# Nanobody replacements against a DUF3343 domain-containing protein

Target, the DUF3343 domain-containing protein from Falseniella ignava: MRLNVYVSFEDLYEAIEYDKIAKERGLSGKLVSVPREISSGCGYAWRTRRHSVSQLHQMMEDIKFSAIHDLS

Starting nanobody, numbered sequentially along the chain: QVQLVESGGGLVQAGGSLRLACIASGRTFSNHASAWFRQAPGKEREFVAAISWDGSSTYYGESVKGRFTISRDNAKNTVYLQMNRLKPEDTAVYFCAASNALIIKTSRESRYDFWGQGTQVTVSS

The two are predicted to dock like this:
């Protein structure tokens, strides 16, 4: 089914780096305005409709982020 | 609304051990990252340890790494903090916290949505 998973960040530099590395690693997602349900220090979050929290944990744990949210 | 209740605090001699437990009511822990924070008198609240919703990831403050272990038992809706080789500087009120996020990688307390009232741990020399 369609997922709705968000990664939140402390600042824009983290968000940009996360998006860059995710693309390099073949992940499907993009930066979007952070949804109101997510408390964040940065106005952008990285959203995927194709990757589970567990998959992101496995593939992106070495990359800086603040939190991962499942709004599916 | 979720309520978090800590237990297991008390008075212990330096070098001793205590195990704290945090039990959620009104909601299950299994969809939440959780953490322990502590606050000594006159100091700011300090990050101690965090654990992902499924227990697969744990993170520790530098001052407790190697001595404290965070764990969870989602069947019992409980998060634990095992504290070994306790030192007088570990004396503090210990707070359990939980987040609507599944993974929290930051030590910032502002990322946690639910908080317990705290349990006192006193380590005598």
């Amino acid at each position: 089914m369609r997922l709705n998973v968000y990664v939140s960040f402390e600042d824009l530099y983290e968000a940009i780096e996360y998006d860059k590395i995710a693309k390099e690693r073949g992940l499907s997602g993009k930066l979007v305005s952070v949804p109101r349900e997510i408390s964040s220090g940065c106005g952008y979050a990285w959203r995927t409709r194709r990757h589970s929290v567990s998959q992101l944990h496995q593939m992106m744990e070495d990359i800086k982020f603040s939190a991962i949210h499942d709004l599916s | 609304q979720v309520q978090l209740v800590e237990s297991g605090g008390g008075l212990v001699q330096a070098g001793g051990s205590l195990r704290l437990a945090c039990i959620a009511s009104g909601r299950t822990f299994s969809n939440h990252a959780s953490a322990w924070f502590r606050q000594a008198p006159g100091k700011e609240r300090e990050f101690v340890a965090a654990i992902s919703w499924d227990g697969s990831s744990t993170y520790y403050g530098e001052s407790v790494k190697g001595r404290f272990t965070i764990s969870r038992d989602n069947a019992k809706n409980t998060v634990y903090l095992q504290m070994n080789r306790l030192k007088p500087e570990d004396t503090a009120v210990y707070f359990c916290a939980a987040s609507n996020a599944l993974i929290i990688k930051t030590s910032r307390e502002s990322r946690y949505d639910f908080w317990g009232q705290g349990t006192q741990v006193t380590v005598s020399s």

The structures and binding effects described here, however plausible, were computed rather than measured.

## T to S at position 28, F to I at 29, T to S at 106

With S28, I29 and S106 in place, predicted binding rose. Neither CDR1 position, 28 or 29, touched the target steadily before or after. In CDR3, serine kept threonine's hydrogen bond to target E10 and contact with target S66, and added a backbone hydrogen bond with S66. Losing a methyl group may have let the loop settle closer, though CDR1 could also have contributed. This candidate became the parent sequence.

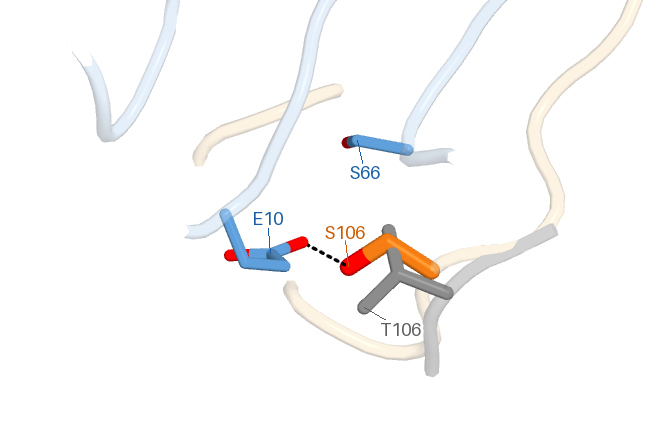
T to S at position 106 beside target E10 and S66, with the old side chain gray, the new one orange and target residues blue. These views use one predicted model apiece and draw its polar contacts as dashes; the text counts only contacts that most of the models share.

## Y to F at position 59, S to Y at 106

F59 and Y106 greatly weakened predicted binding. In CDR2, Y59 had only grazed target H57, and phenylalanine made no lasting contact. Y106 lay against target E10, E14, F65 and S66 and hydrogen-bonded to E14, while binder R111 gained a bond to the target's S39 backbone. Serine's bonds to E10 and S66 disappeared, however, and probably mattered more than the added surface. The parent sequence stayed.

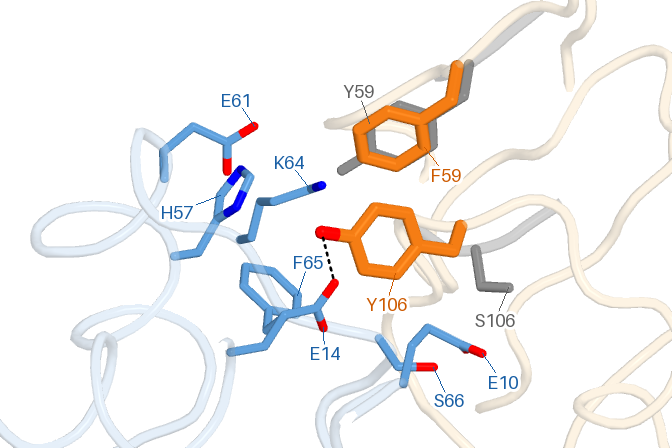
Y to F at position 59 and S to Y at 106, with target E10, E14, H57 and S66.

## Y to R at position 59, A to I at 101

Scoring R59 with I101 suggested much poorer binding, and both were dropped. In the parent sequence, Y59 skimmed target H57 and CDR3's A101 rested against target H69. The candidate could not be placed reliably, so its contacts were unknown. A branched side chain may have been too large beside H69.

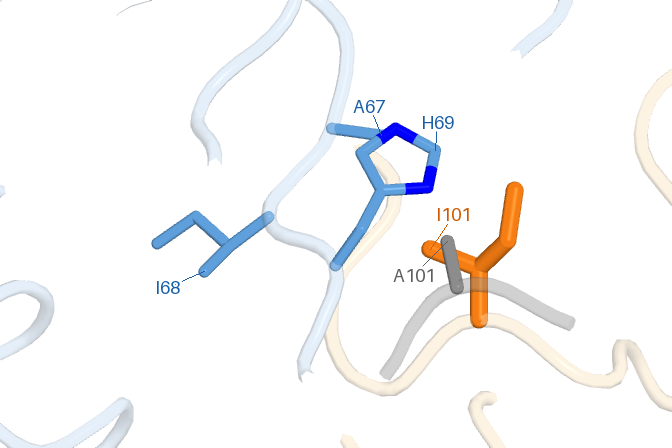
A to I at position 101, with target A67, I68 and H69.

## Y to R at position 59, I to Y at 103, S to L at 110

The expected effect of R59, Y103 and L110 on affinity was strongly detrimental. R59 lost tyrosine's faint touch on target H57. In CDR3, I103 had nestled among target V53, H57, F65 and I68; tyrosine kept the backbone bond with I68 but lost V53, perhaps because a flat, polar-tipped ring suited this largely hydrophobic patch poorly. L110 only brushed target S39, where serine had made a backbone hydrogen bond. None was retained.

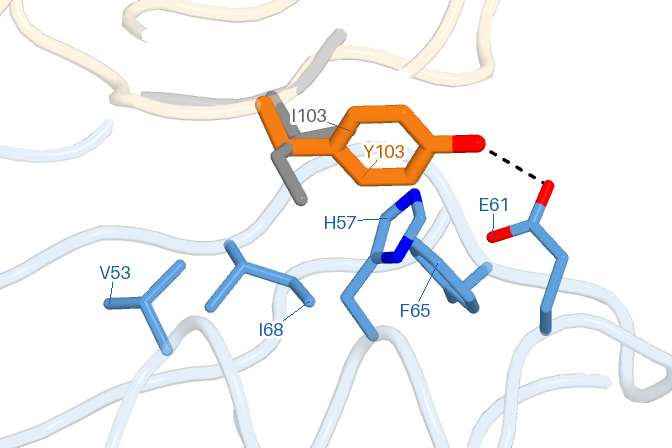
I to Y at position 103, with target V53, H57, F65 and I68.

## A to F at position 101, K to L at 105, R to H at 108

As long as F101, L105 and H108 were included, the binder was predicted to fall far short of the parent sequence, which was kept. No dependable complex emerged. Before these CDR3 replacements, A101 had met target H69, R108 had formed a salt bridge with target E10, and K105 had lain against target F65, bonding to the backbones of E61 and S66. Leucine lacks lysine's hydrogen-bonding amine and histidine is mostly uncharged, so several losses may have combined.

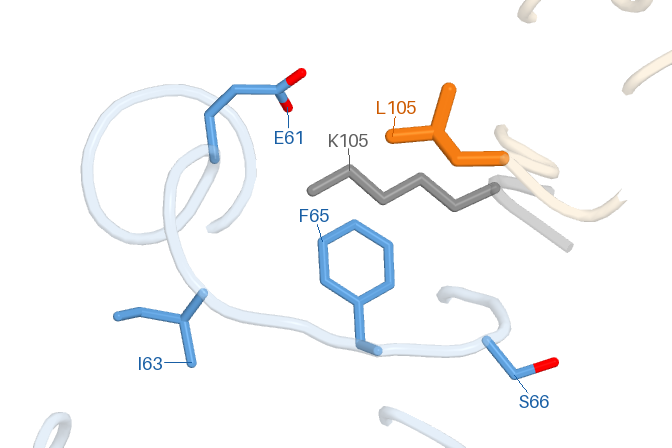
K to L at position 105, laid onto the earlier design's pose, with target E61, I63, F65 and S66.

## S to D at position 57, S to V at 106

With D57 and V106 in place, modelled binding fell. In CDR2, aspartate preserved serine's hydrogen bond to target H57 and also leaned against that residue. V106 touched target E10 and S66 but had no hydroxyl to offer E10, and the backbone bond with S66 went too. That made valine the likelier cause, though it was not tested alone. Neither replacement was kept.

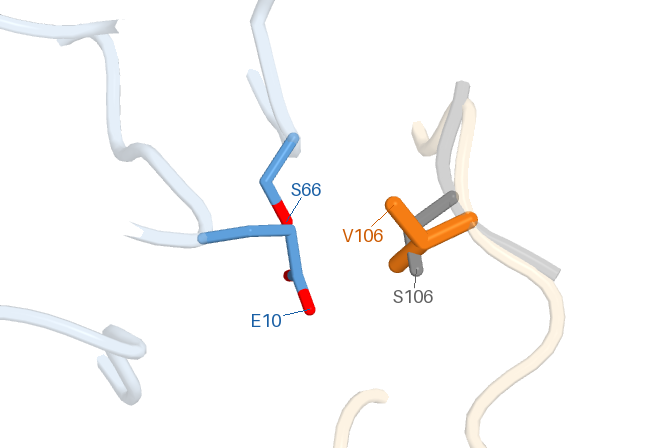
S to V at position 106, with target E10 and S66.

## L to E at position 102, S to T at 106

E102 and T106 sharply weakened computed binding and were discarded. In CDR3, L102 had covered target V53 and D70. Glutamate kept the backbone bond with target I68 and added a bond to the D70 backbone, but left V53 and brought a negative charge close to D70, which probably repelled it. Restoring threonine at 106 preserved the bond to target E10 but lost contact with S66. Binder R111's new bond to the target's S39 backbone evidently did not compensate.

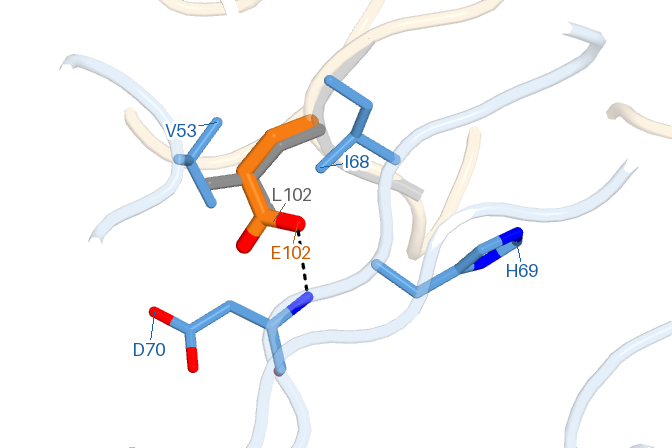
L to E at position 102, with target V53, I68 and D70.

## R to Y at position 108, R to T at 111

Scoring Y108 with T111 suggested poorer binding, leaving the parent sequence unchanged. Both CDR3 arginines had formed salt bridges with target E10, and R111 had also touched target S40 and hydrogen-bonded to S66. Tyrosine merely rested against E10, and the short threonine hardly reached S66. The acidic E10 appeared to prefer positively charged partners.

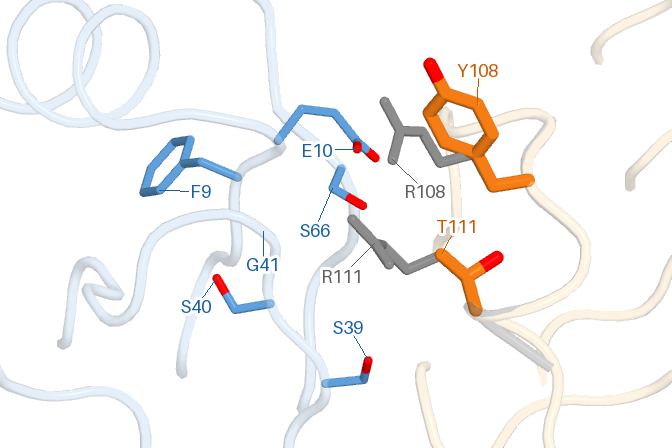
R to Y at position 108 and R to T at 111, with target E10, S40 and S66.

## S to Y at position 57, I to W at 104

The predicted effect of Y57 and W104 on affinity was severely detrimental, and neither was adopted. Binder S57 had hydrogen-bonded to target H57, while CDR3's I104 had lightly touched target S66 and A67. The candidate's position on the target was uncertain. Either large ring might have crowded the interface, with tryptophan sitting between binder residues that paired with the target's backbone.

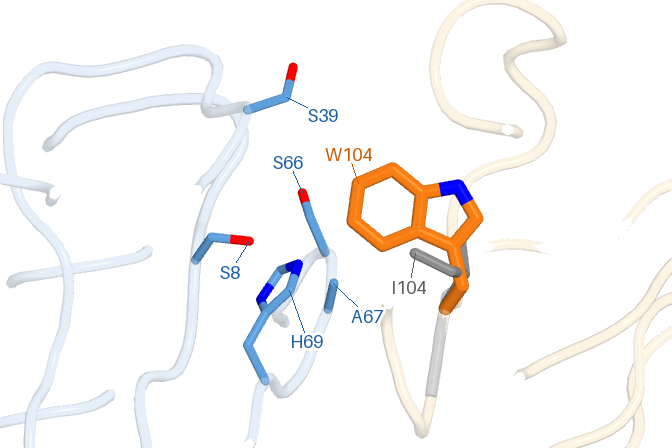
I to W at position 104, with target S66, A67 and H69.

## S to N at position 52, R to K at 108

As long as N52 and K108 were included, the binder was expected to outbind the parent sequence. Lysine kept arginine's salt bridge with target E10 and also packed against it. In CDR2, N52 brushed target H57, where serine had made no steady contact, and nearby binder S56 gained a hydrogen bond to H57. Either site could have supplied the gain. This candidate became the parent sequence.

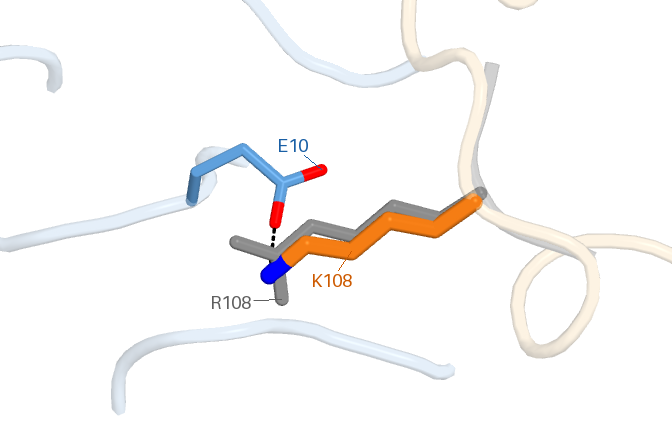
R to K at position 108, with target E10.

## S to N at position 56, S to L at 57, S to M at 106

With N56, L57 and M106 in place, predicted binding fell steeply. Both CDR2 serines had hydrogen-bonded to target H57; asparagine lost contact and leucine only lay against it. M106 touched target E10 and S66 without serine's bonds to them. Although binder R111 gained a bond to the target's F9 backbone, these polar sites seemed to favor small hydroxyl side chains. The serines were retained.

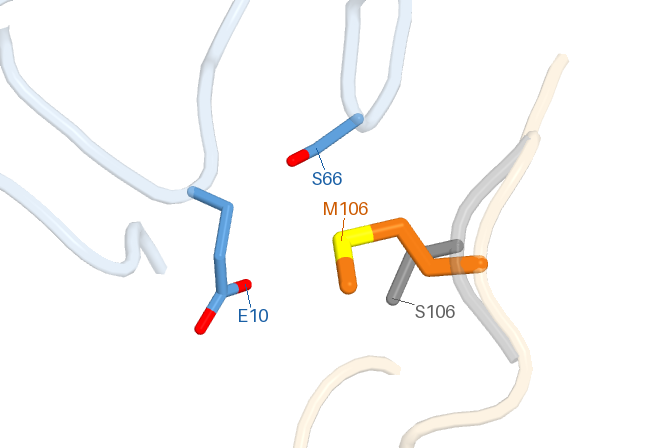
S to M at position 106, with target E10 and S66.

## A to M at position 101, I to V at 104, R to H at 111

M101, V104 and H111 markedly weakened modelled binding, and the parent sequence stood. No trustworthy arrangement was found. A101 had sat against target H69, and I104 had skimmed S66 and A67. R111 had formed a salt bridge with target E10, hydrogen-bonded to S39 and S66 and touched S40. Histidine probably lacked the reach and charge for that role, and methionine may have crowded H69.

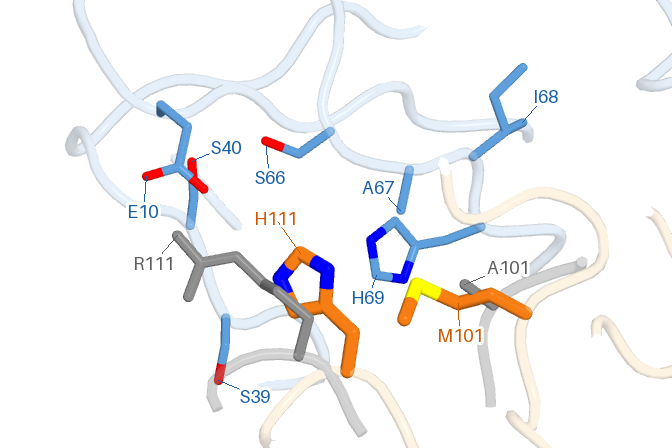
A to M at position 101 and R to H at 111, with target E10, S39, S66 and H69.

## L to N at position 102, I to P at 103, K to R at 108

Scoring N102, P103 and R108 suggested far poorer binding, with no reliable placement, so none was kept. L102 and I103 had both touched target V53 and formed backbone hydrogen bonds with I68. Proline has no backbone NH to donate, and asparagine is a polar substitute for leucine, so this pairing may have failed. Arginine was a less likely cause, having earlier bridged to target E10 as lysine did.

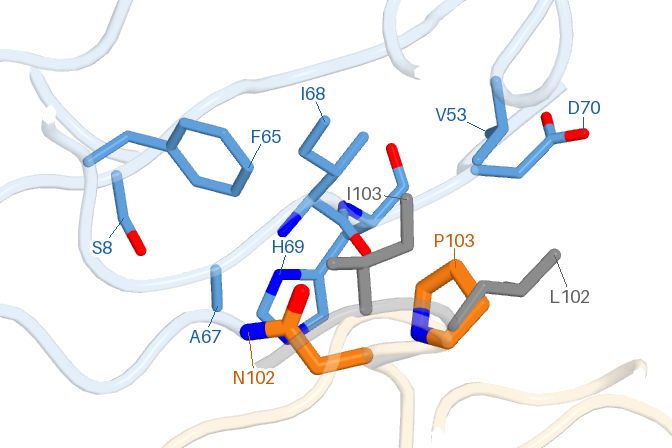
L to N at position 102 and I to P at 103, laid onto the earlier design's pose, with target V53, F65 and I68.

## S to A at position 34, I to V at 104

The computed effect of A34 and V104 on affinity was beneficial. Position 34 in CDR1 had no steady target contact with either residue, and V104 grazed target S66 and A67 just as isoleucine had. The contacts did not explain the gain. It did suggest that the earlier V104 candidate had suffered from its other replacements. This candidate became the parent sequence.

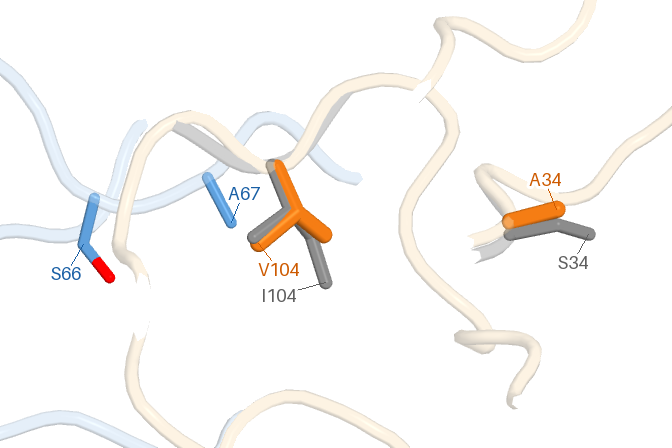
S to A at position 34 and I to V at 104, with target S66 and A67.

## I to W at position 103, K to I at 105

As long as W103 and I105 were included, the binder was predicted to trail the parent sequence badly, and both were dropped. The complex could not be modelled with confidence. Tryptophan may have overfilled I103's place among target V53, H57, F65 and I68. Isoleucine could not reproduce the bonds from K105's side chain to the backbones of target E61 and I63.

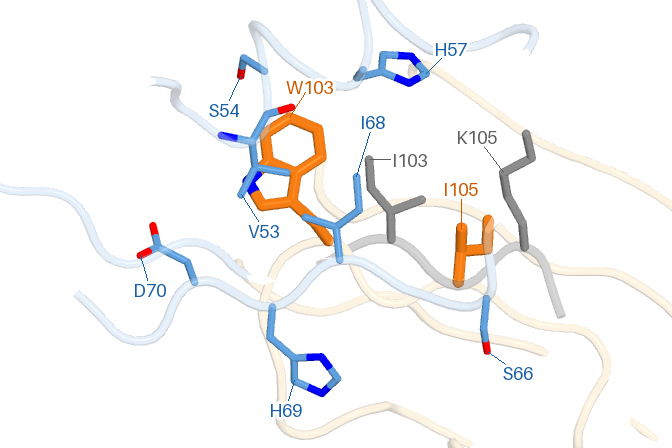
I to W at position 103 and K to I at 105, laid onto the earlier design's pose, with target V53, H57, S66 and I68.

## S to A at position 57, I to V at 103

With A57 and V103 in place, expected binding fell. Alanine lost serine's hydrogen bond to target H57 and scarcely touched it. Valine kept target F65 and I68, including the backbone bond, but no longer reached V53 or H57. Binder L102 gained contact with target D70, while binder S56 and R111 lost bonds to target H57 and S39, respectively. The shorter side chains seemed to loosen the fit, and the parent sequence stayed.

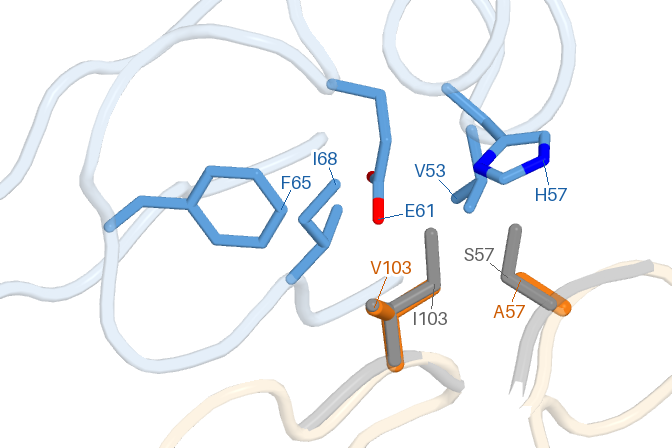
S to A at position 57 and I to V at 103, with target V53, H57, F65 and I68.

## I to L at position 103, K to I at 105, R to S at 111

L103, I105 and S111 heavily weakened predicted binding and were not kept. No credible complex was obtained. Leucine reshaped the side chain facing target V53, H57, F65 and I68, while the other replacements removed the amine that had bonded to the target's E61 and I63 backbones and the charge that had bridged from position 111 to target E10. Their separate effects were unknown.

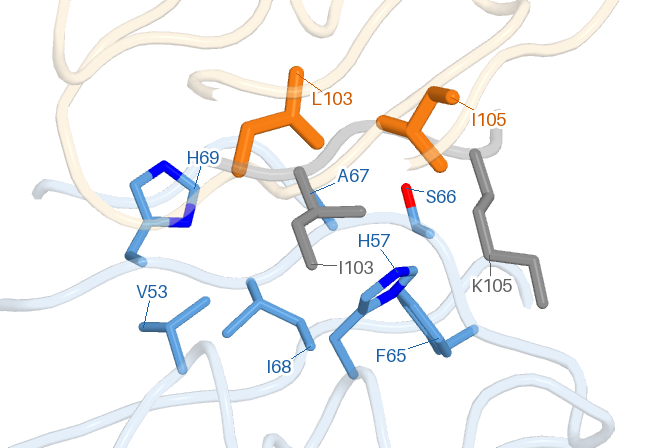
I to L at position 103 and K to I at 105, laid onto the earlier design's pose, with target V53, F65, S66 and I68.

## The best design and what the target favored

The best design combined S28, I29, A34, N52, V104, S106 and K108. It had a confidently modelled interface and was predicted to bind far better than the starting nanobody.

Final sequence: QVQLVESGGGLVQAGGSLRLACIASGRSISNHAAAWFRQAPGKEREFVAAINWDGSSTYYGESVKGRFTISRDNAKNTVYLQMNRLKPEDTAVYFCAASNALIVKSSKESRYDFWGQGTQVTVSS

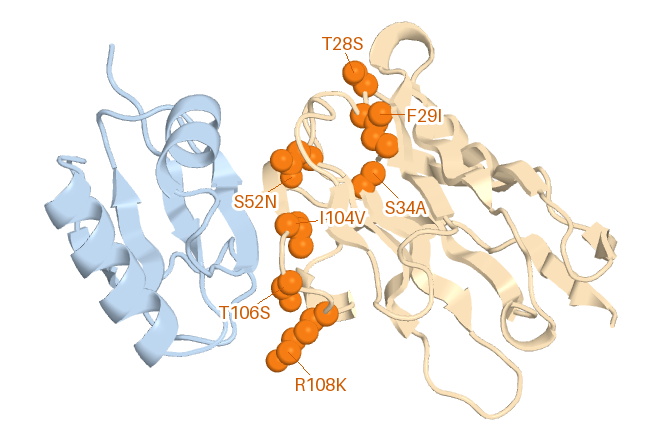
The whole final complex, with the target pale blue, the binder pale orange and side chains that differ from the start as orange spheres.

The predictions favored a CDR3 that paired with the target's strand, through backbone bonds from binder L102 and I103 to target I68 and from binder K105 and S106 to target S66. Hydrophobic side chains covered the neighboring patch: binder W53 and L102 met target V53, and isoleucine at 103 also reached target H57, F65 and I68. Lysine at 105 bonded to the target's E61 and I63 backbones.

Around target E10, the predictions favored positive charges at binder positions 108 and 111 and serine at 106, with binder S110 and R111 also holding target S39. Small hydroxyl side chains at binder positions 56 and 57 suited target H57, and alanine at 101 suited target H69.

Since replacements always came in groups, the cautions applied to combinations. The predictions disfavored candidates with extra bulk at binder positions 101, 104 or 106, an acid near target D70, a substitute for I103 or K105, or fewer charged and hydrogen-bonding partners for target E10 and H57.